Researcher: Which surface of the target does this binder cover? The target is a cytochrome c from Pseudomonadota, and the design is an 89-residue minibinder.

Target sequence: MSRILRNTLLAITAANALAIAPLAVSHLDDKQMMQSYRQSYLALLGLNFGPMVAMVKGEIPWDQERLEAFAEDLDTLMDVDFLRGFPPGSERGTTRAKPEIWDNKDDFANKFADLQKAVESLEDAAETGDREAIAREVAATGDACKACHDDYKSKDYLY

Starting design: DDDDEDDEQFESMKKLFKLMQKNFQQFLFDFFEKAAADDDDDDDDAAALAALADAAANDPEFQEQQQIYKDFYKNFQWMAEEYLKKKKN

A model of the two together, with the target as the first chain:
Amino acid sequence: MSRILRNTLLAITAANALAIAPLAVSHLDDKQMMQSYRQSYLALLGLNFGPMVAMVKGEIPWDQERLEAFAEDLDTLMDVDFLRGFPPGSERGTTRAKPEIWDNKDDFANKFADLQKAVESLEDAAETGDREAIAREVAATGDACKACHDDYKSKDYLY
Amino acid sequence: DDDDEDDEQFESMKKLFKLMQKNFQQFLFDFFEKAAADDDDDDDDAAALAALADAAANDPEFQEQQQIYKDFYKNFQWMAEEYLKKKKN
């Protein structure tokens, strides 16, 4: 068996074993549903955007088909209502969201809308295959992410 | 209408869950494929799997993503059960 095929089969085995295990363990109590919702949303954002940044920086090989898939999933994610994860009372618990969000809901929503627009432009650029356009839209999307993180993301979990 | 808000919340959770399953599986595969490639010295499949488990246990980002997925899955399962109870009544 080739080393590459063996390594691929090992990776599939490990990934499937961990994907099934979540039924057995959770660290959040059931009352933290919205904290879990928004944490999952942001994790998906990072899982799709991170590889695009890495391709643009040359840290991983450019793969146009994978890049288009990441951009498509980001755009699909933007259609899911992120702000629904921030109802009153959800500022407590296991979260990295700063409480300032609940005092500045309009500004928070505006920054997320800027991110939505940036992701839409990034997805459009990804479809063209123009690497320079894609790099510009990746940078613009990263700036939108940073604008929100600078004001509203804690470095450590808040309790 | 309260029923409309419950339906929208459930639809949002379903969309997010589908994306989470897809993207988390891709994350797991990419992580373990790289870890398996870095572990070229092992001849034994059991030892290779143990090395992958060690790589996951020693990577804080991996542990954070796995915990987020576990927490979301449990909360989604709970919410789906409550939603379906309401629909039966």

Modeller: It covers a mostly helical, largely nonpolar surface with scattered charges. Binder helix 1 lies across target Y37, Y41, L44 and V80 and reaches the target's N-terminal helix, where binder helix 2 meets target L10. Binder helix 3 follows the target loop around S26 and the helix after it. All structures and binding effects here are computed from modelled interfaces, with nothing measured.

Researcher: What happens with the binder mutations E8->S, L16->Q, D41->L and I68->A?

Modeller: Predicted affinity decreases. In helix 1, L16 starts out nestled among target Y37, Y41, L44 and V80, and E8 pairs with target R84. I68 in helix 3 rests on target S40 and A43, while loop residue D41 has no steady partner. The candidate cannot be placed reliably, and the cost cannot be assigned to one mutation.

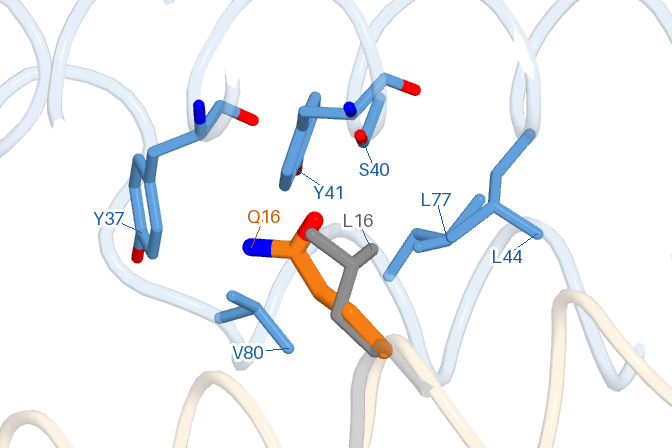
Binder L16->Q near target Y37, Y41, L44 and V80, with the old side chain gray, the new one orange and target residues blue. In every panel, a dashed line is a polar contact in that particular model; the discussion ignores those that don't recur across predictions.

Researcher: Back on the starting design, what about L52->Y with E64->K?

Modeller: The pair is computed to be unfavorable. L52 in helix 2 originally touches target L10, while E64 in helix 3 only grazes target R96 and Y157. Tyrosine may be too bulky there, but no dependable structure shows the new contacts.

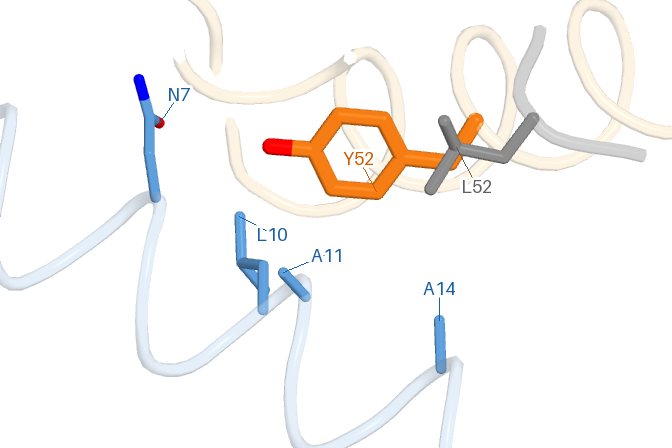
Binder L52->Y beside target N7, L10, A11 and A14.

Researcher: And S12->A, F29->N, D44->L and Y69->M?

Modeller: Predicted affinity decreases here too. Of these, only F29 in helix 1 has substantial contact beforehand, against target T8, A11 and I12. A polar asparagine plausibly suits that patch poorly, though the candidate's placement is uncertain and the other mutations may contribute.

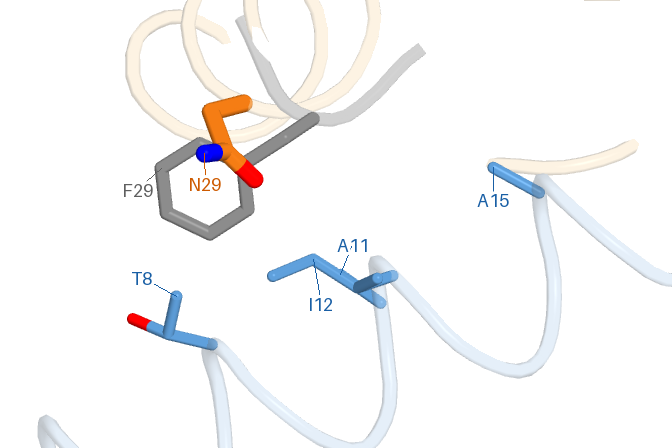
Binder F29->N beside target T8, A11, I12 and A15.

Researcher: How do K22->R and F72->R fare?

Modeller: They are computed to be strongly unfavorable. K22 in helix 1 originally forms a salt bridge with target D73, and F72 in helix 3 lies against target Y37 and S40. The new arrangement is unresolved. K22->R keeps its charge, so replacing an aromatic ring with a charged group seems the likelier cause.

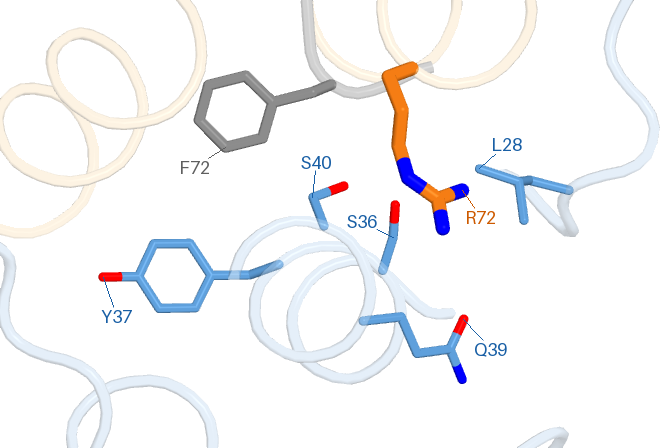
Binder F72->R among target S36, Y37, Q39 and S40.

Researcher: What about M20->F with F29->L?

Modeller: Predicted affinity increases, and this becomes the working design. Both sit in helix 1. F20 meets target S40 and L44 as methionine does, perhaps filling the space more fully. L29 keeps target A11 and I12 but leaves T8. Binder M13 also gains contact with target M33. Neither mutation can be credited separately.

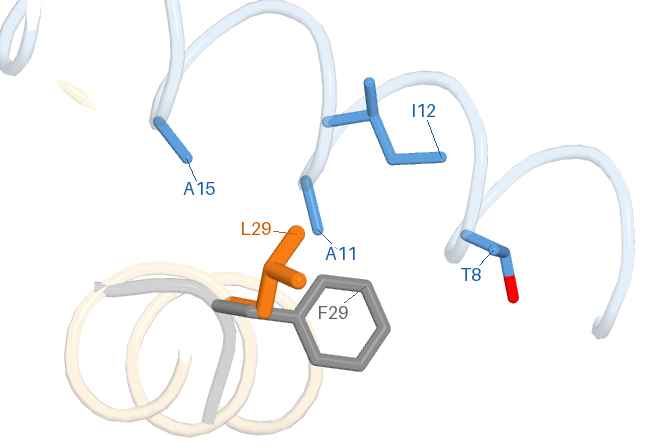
Binder F29->L next to target T8, A11, I12 and A15.

Researcher: On that background, what do K70->Q and N75->H do?

Modeller: They are computed to be favorable, and both are carried forward. In helix 3, Q70 reaches target L23, where the lysine has no steady partner. H75 keeps asparagine's contact with target M33 and adds L28, Q32 and S36. The pair probably helps by covering more of this loop and the adjoining helix.

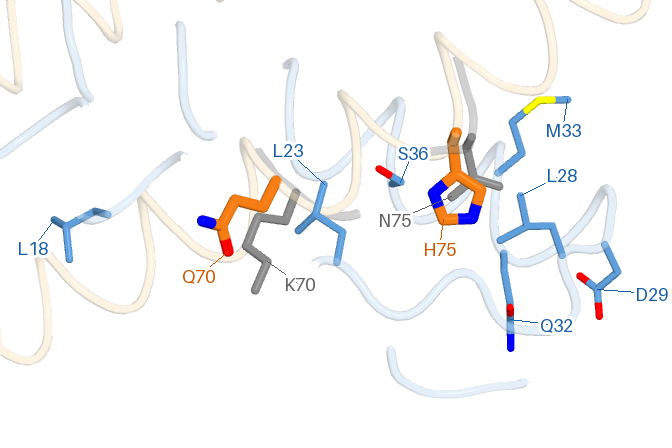
Binder N75->H and K70->Q with target L23, L28, Q32, M33 and S36.

Researcher: What comes of Q26->N, L28->F, Q65->Y and Q70->N?

Modeller: Predicted affinity decreases sharply. Binder position 28 loses target A15, and position 70 loses target L23. Y65 adds contact with target A43, but the binder shifts, and its E5 and E8 lose their salt bridges to target R84. The larger rings may force that shift, although nothing isolates them.

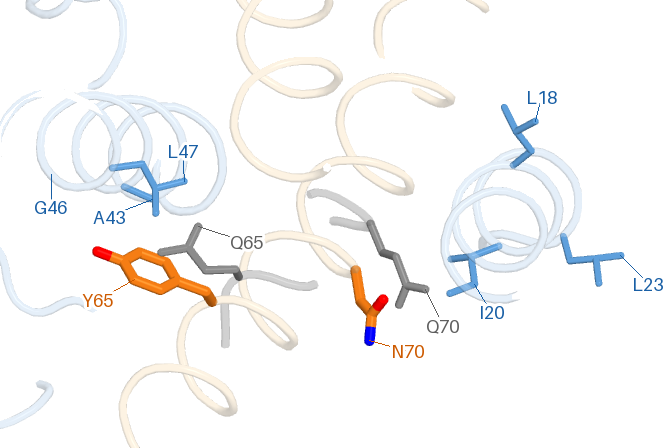
Binder Q70->N and Q65->Y with target I20, L23, A43 and L47.

Researcher: What does L16->S do alone?

Modeller: It is computed to be strongly unfavorable. Leucine fills the patch formed by target Y37, Y41, L44 and V80, and with serine no reliable binding arrangement emerges. A small polar side chain presumably leaves that hydrophobic surface uncovered.

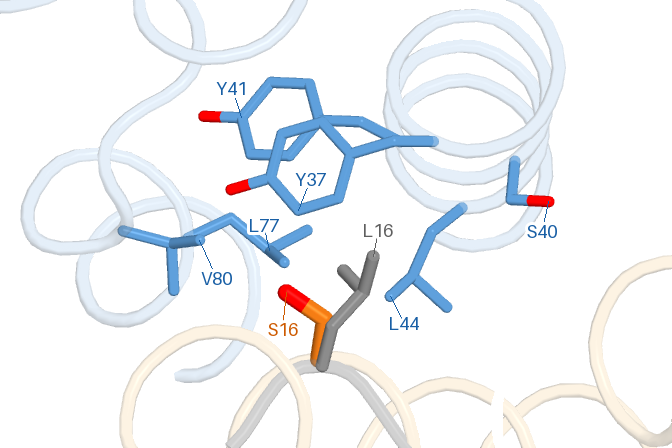
Binder L16->S facing target Y37, Y41, L44 and V80.

Researcher: And L16->A?

Modeller: Predicted affinity decreases steeply, and again the binder has no well-defined placement. Alanine is nonpolar, so serine's polarity is unlikely to be the whole explanation. This patch appears to need leucine's bulk as well.

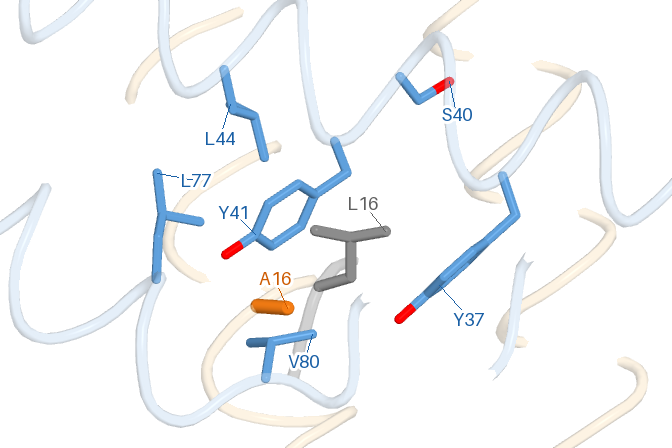
Binder L16->A facing target Y37, Y41, L44 and V80.

Researcher: What about the charge reversal E8->K?

Modeller: It is computed to be favorable and joins the working design. The glutamate's salt bridge with target R84 disappears, lysine only brushes that arginine, and binder S12 loses its hydrogen bond to it. These contacts do not explain the gain.

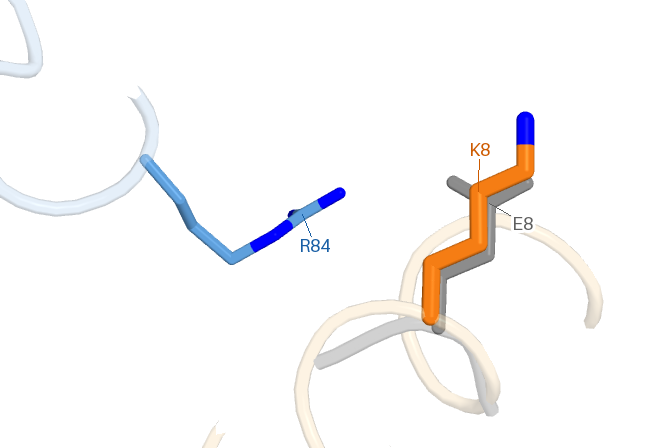
Binder E8->K beside target R84.

Researcher: How about D41->E, D44->E, D45->S and L52->N?

Modeller: Predicted affinity decreases greatly. Loop residue E44 gains a salt bridge with target R6, but in helix 2, S45 gives up aspartate's bridge to the same arginine, and positions 45 and 52 both release target L10. Binder F32 also loses target A14 and L18. A replacement charge pair apparently cannot make up for the lost nonpolar contact.

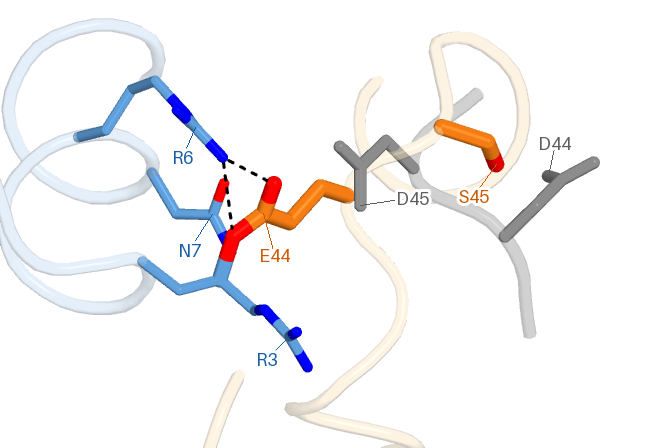
Binder D44->E and D45->S near target R3, R6 and N7, with the old binder laid onto the new pose.

Researcher: And A53->L with K74->A?

Modeller: That candidate is computed to be unfavorable. Position 53 in helix 2 has no steady partner either way. In helix 3, lysine skims target L23, S26 and L28, whereas alanine settles against L28 alone. Binder L49 loses target L10, which may contribute.

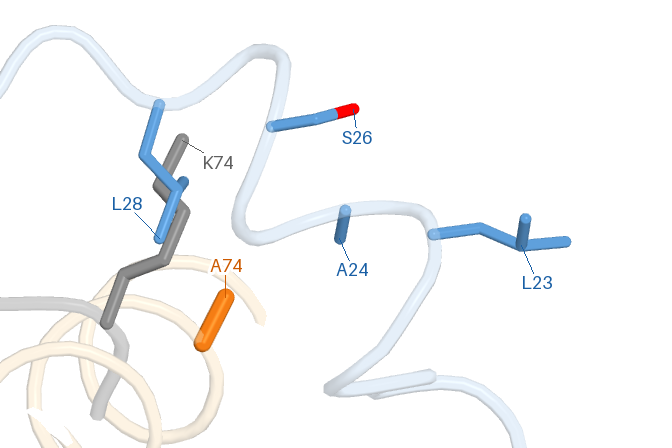
Binder K74->A near target L23, A24, S26 and L28.

Researcher: What happens with K8->Y?

Modeller: Predicted affinity decreases sharply. Where lysine hardly reaches target R84, tyrosine lies against it and hydrogen-bonds to target D81. Binder H75 also gains a hydrogen bond to target S36. The contacts do not account for the loss, so added interactions alone are a poor guide.

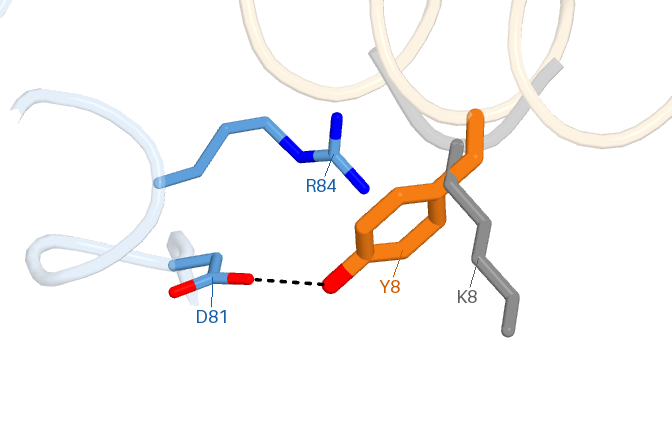
Binder K8->Y beside target D81 and R84.

Researcher: Suppose K8->Y comes with L16->I, F20->R and Q25->P?

Modeller: The combination is computed to be strongly unfavorable. I16 retains leucine's partners, but R20 loses target S40 and brings a charge beside target L44. Proline may also distort helix 1. Since K8->Y carries a large predicted penalty alone, this says little about isoleucine.

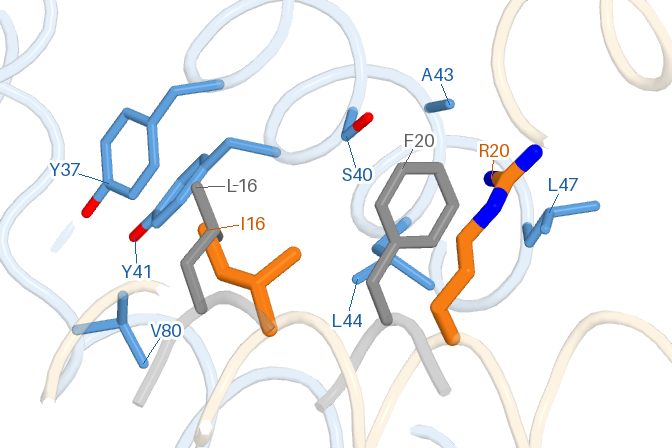
Binder L16->I and F20->R with target Y37, S40, Y41, L44 and V80.

Researcher: What about F20->L with E64->S?

Modeller: There is a large decrease in predicted affinity. L20 still touches target L44 but no longer S40, and binder I68 loses target Q39. S64 gives up only a glancing contact with target Y157. Methionine and phenylalanine both span target S40 and L44, so leucine may lack the reach, though it is not tested alone.

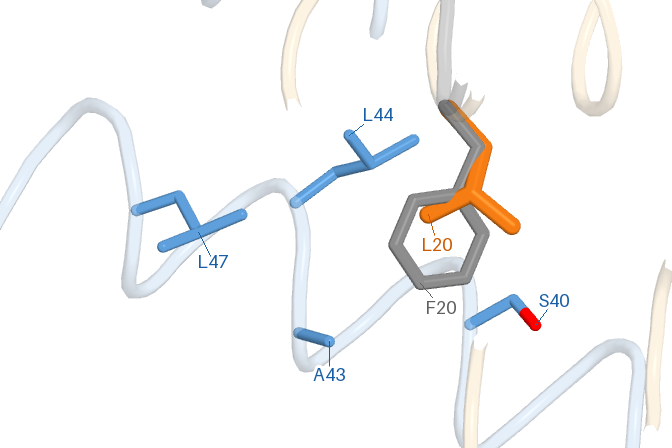
Binder F20->L near target S40, A43, L44 and L47.

Researcher: How do D4->E, Q9->M, Q65->I and M79->F fare?

Modeller: Predicted affinity increases, and all four enter the working design. In helix 1, M9 keeps target R84 and adds M34 and Y37, while position 4 still lacks a steady partner. In helix 3, I65 stays on target L47 and F79 on target M33. Better matching of nonpolar surfaces is a plausible reason, with the credit undivided.

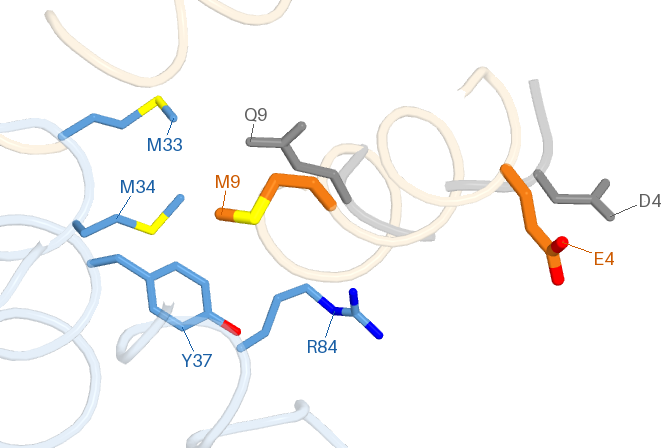
Binder Q9->M and D4->E with target M33, M34, Y37 and R84.

Researcher: And K8->R with I68->L?

Modeller: Predicted affinity is essentially unchanged, so the working design stays. R8 remains against target R84, bringing like charges close. L68 keeps target Q39 but loses S40 and A43, and binder L16 loses target L44. The contacts leave it unclear why this is tolerated.

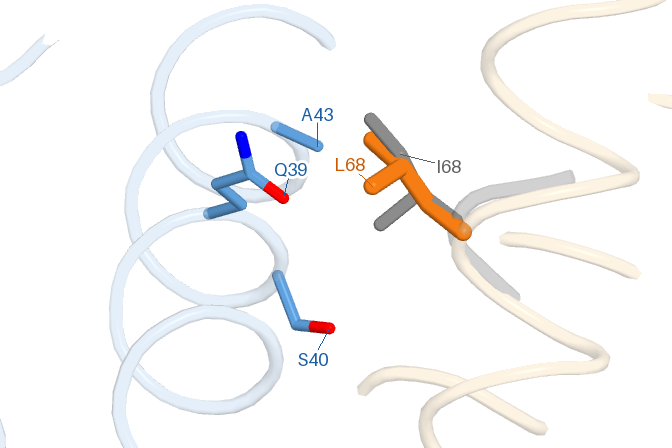
Binder I68->L beside target Q39, S40 and A43.

Researcher: What does L16->K do?

Modeller: It is computed to be strongly unfavorable. Lysine reaches target Y37, Y41, L44 and V80 just as leucine does, and adds hydrogen bonds to target S40 and the Y37 backbone. Those bonds probably cannot repay the cost of taking a charged group out of water and into a hydrophobic site.

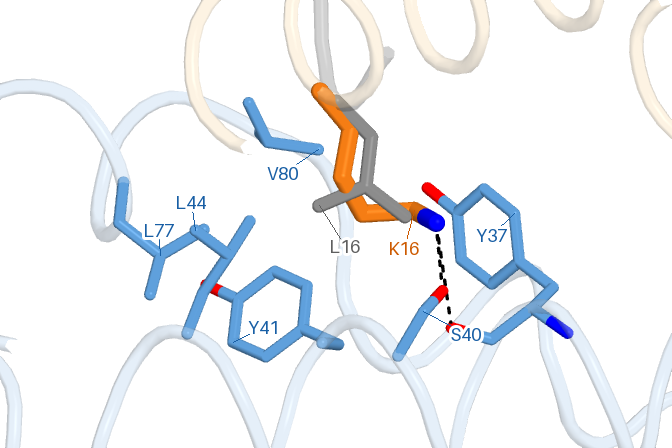
Binder L16->K among target Y37, S40, Y41, L44 and V80.

Researcher: Which design is best overall?

Modeller: The working design, carrying D4->E, E8->K, Q9->M, M20->F, F29->L, Q65->I, K70->Q, N75->H and M79->F. Its predicted affinity is far higher than that of the starting design, and its interface is modelled with confidence.

Final design: DDDEEDDKMFESMKKLFKLFQKNFQQFLLDFFEKAAADDDDDDDDAAALAALADAAANDPEFQEIQQIYQDFYKHFQWFAEEYLKKKKN

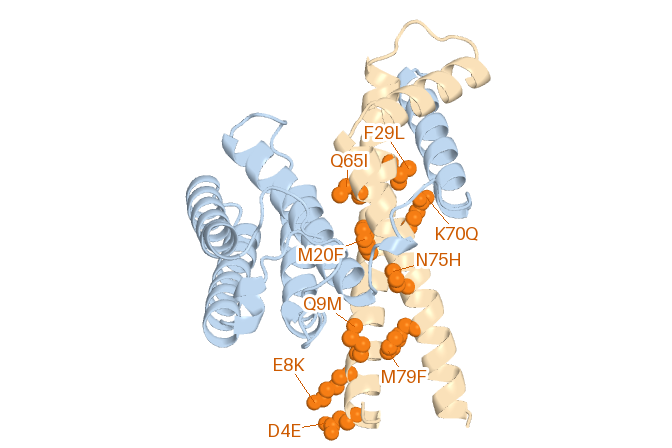
The whole final complex, with the target pale blue, the binder pale orange and side chains that differ from the start as orange spheres.

Researcher: So what does this target want from a binder?

Modeller: Most clearly, the predictions favor a bulky, uncharged hydrophobe at binder position 16, against target Y37, Y41, L44 and V80. Leucine is computed to be far better than alanine, serine or lysine. At binder position 8 they favor lysine over glutamate and strongly over tyrosine, for reasons the contacts do not reveal.

The evidence from grouped mutations is less direct. It favors nonpolar side chains across the interface: binder M9 and F72 on target Y37, binder F20 across target S40 and L44, binder L29 on target I12, binder L52 on target L10, binder I65 on target L47 and binder F79 on target M33. Polar binder Q70 and H75 suit the region around target L23 and S36, while binder K22 and D45 retain salt bridges with target D73 and R6.

The predictions argue against shrinking the hydrophobic anchors, putting charges in their place, or giving up the cover on target L10, even in exchange for a new hydrogen bond or salt bridge.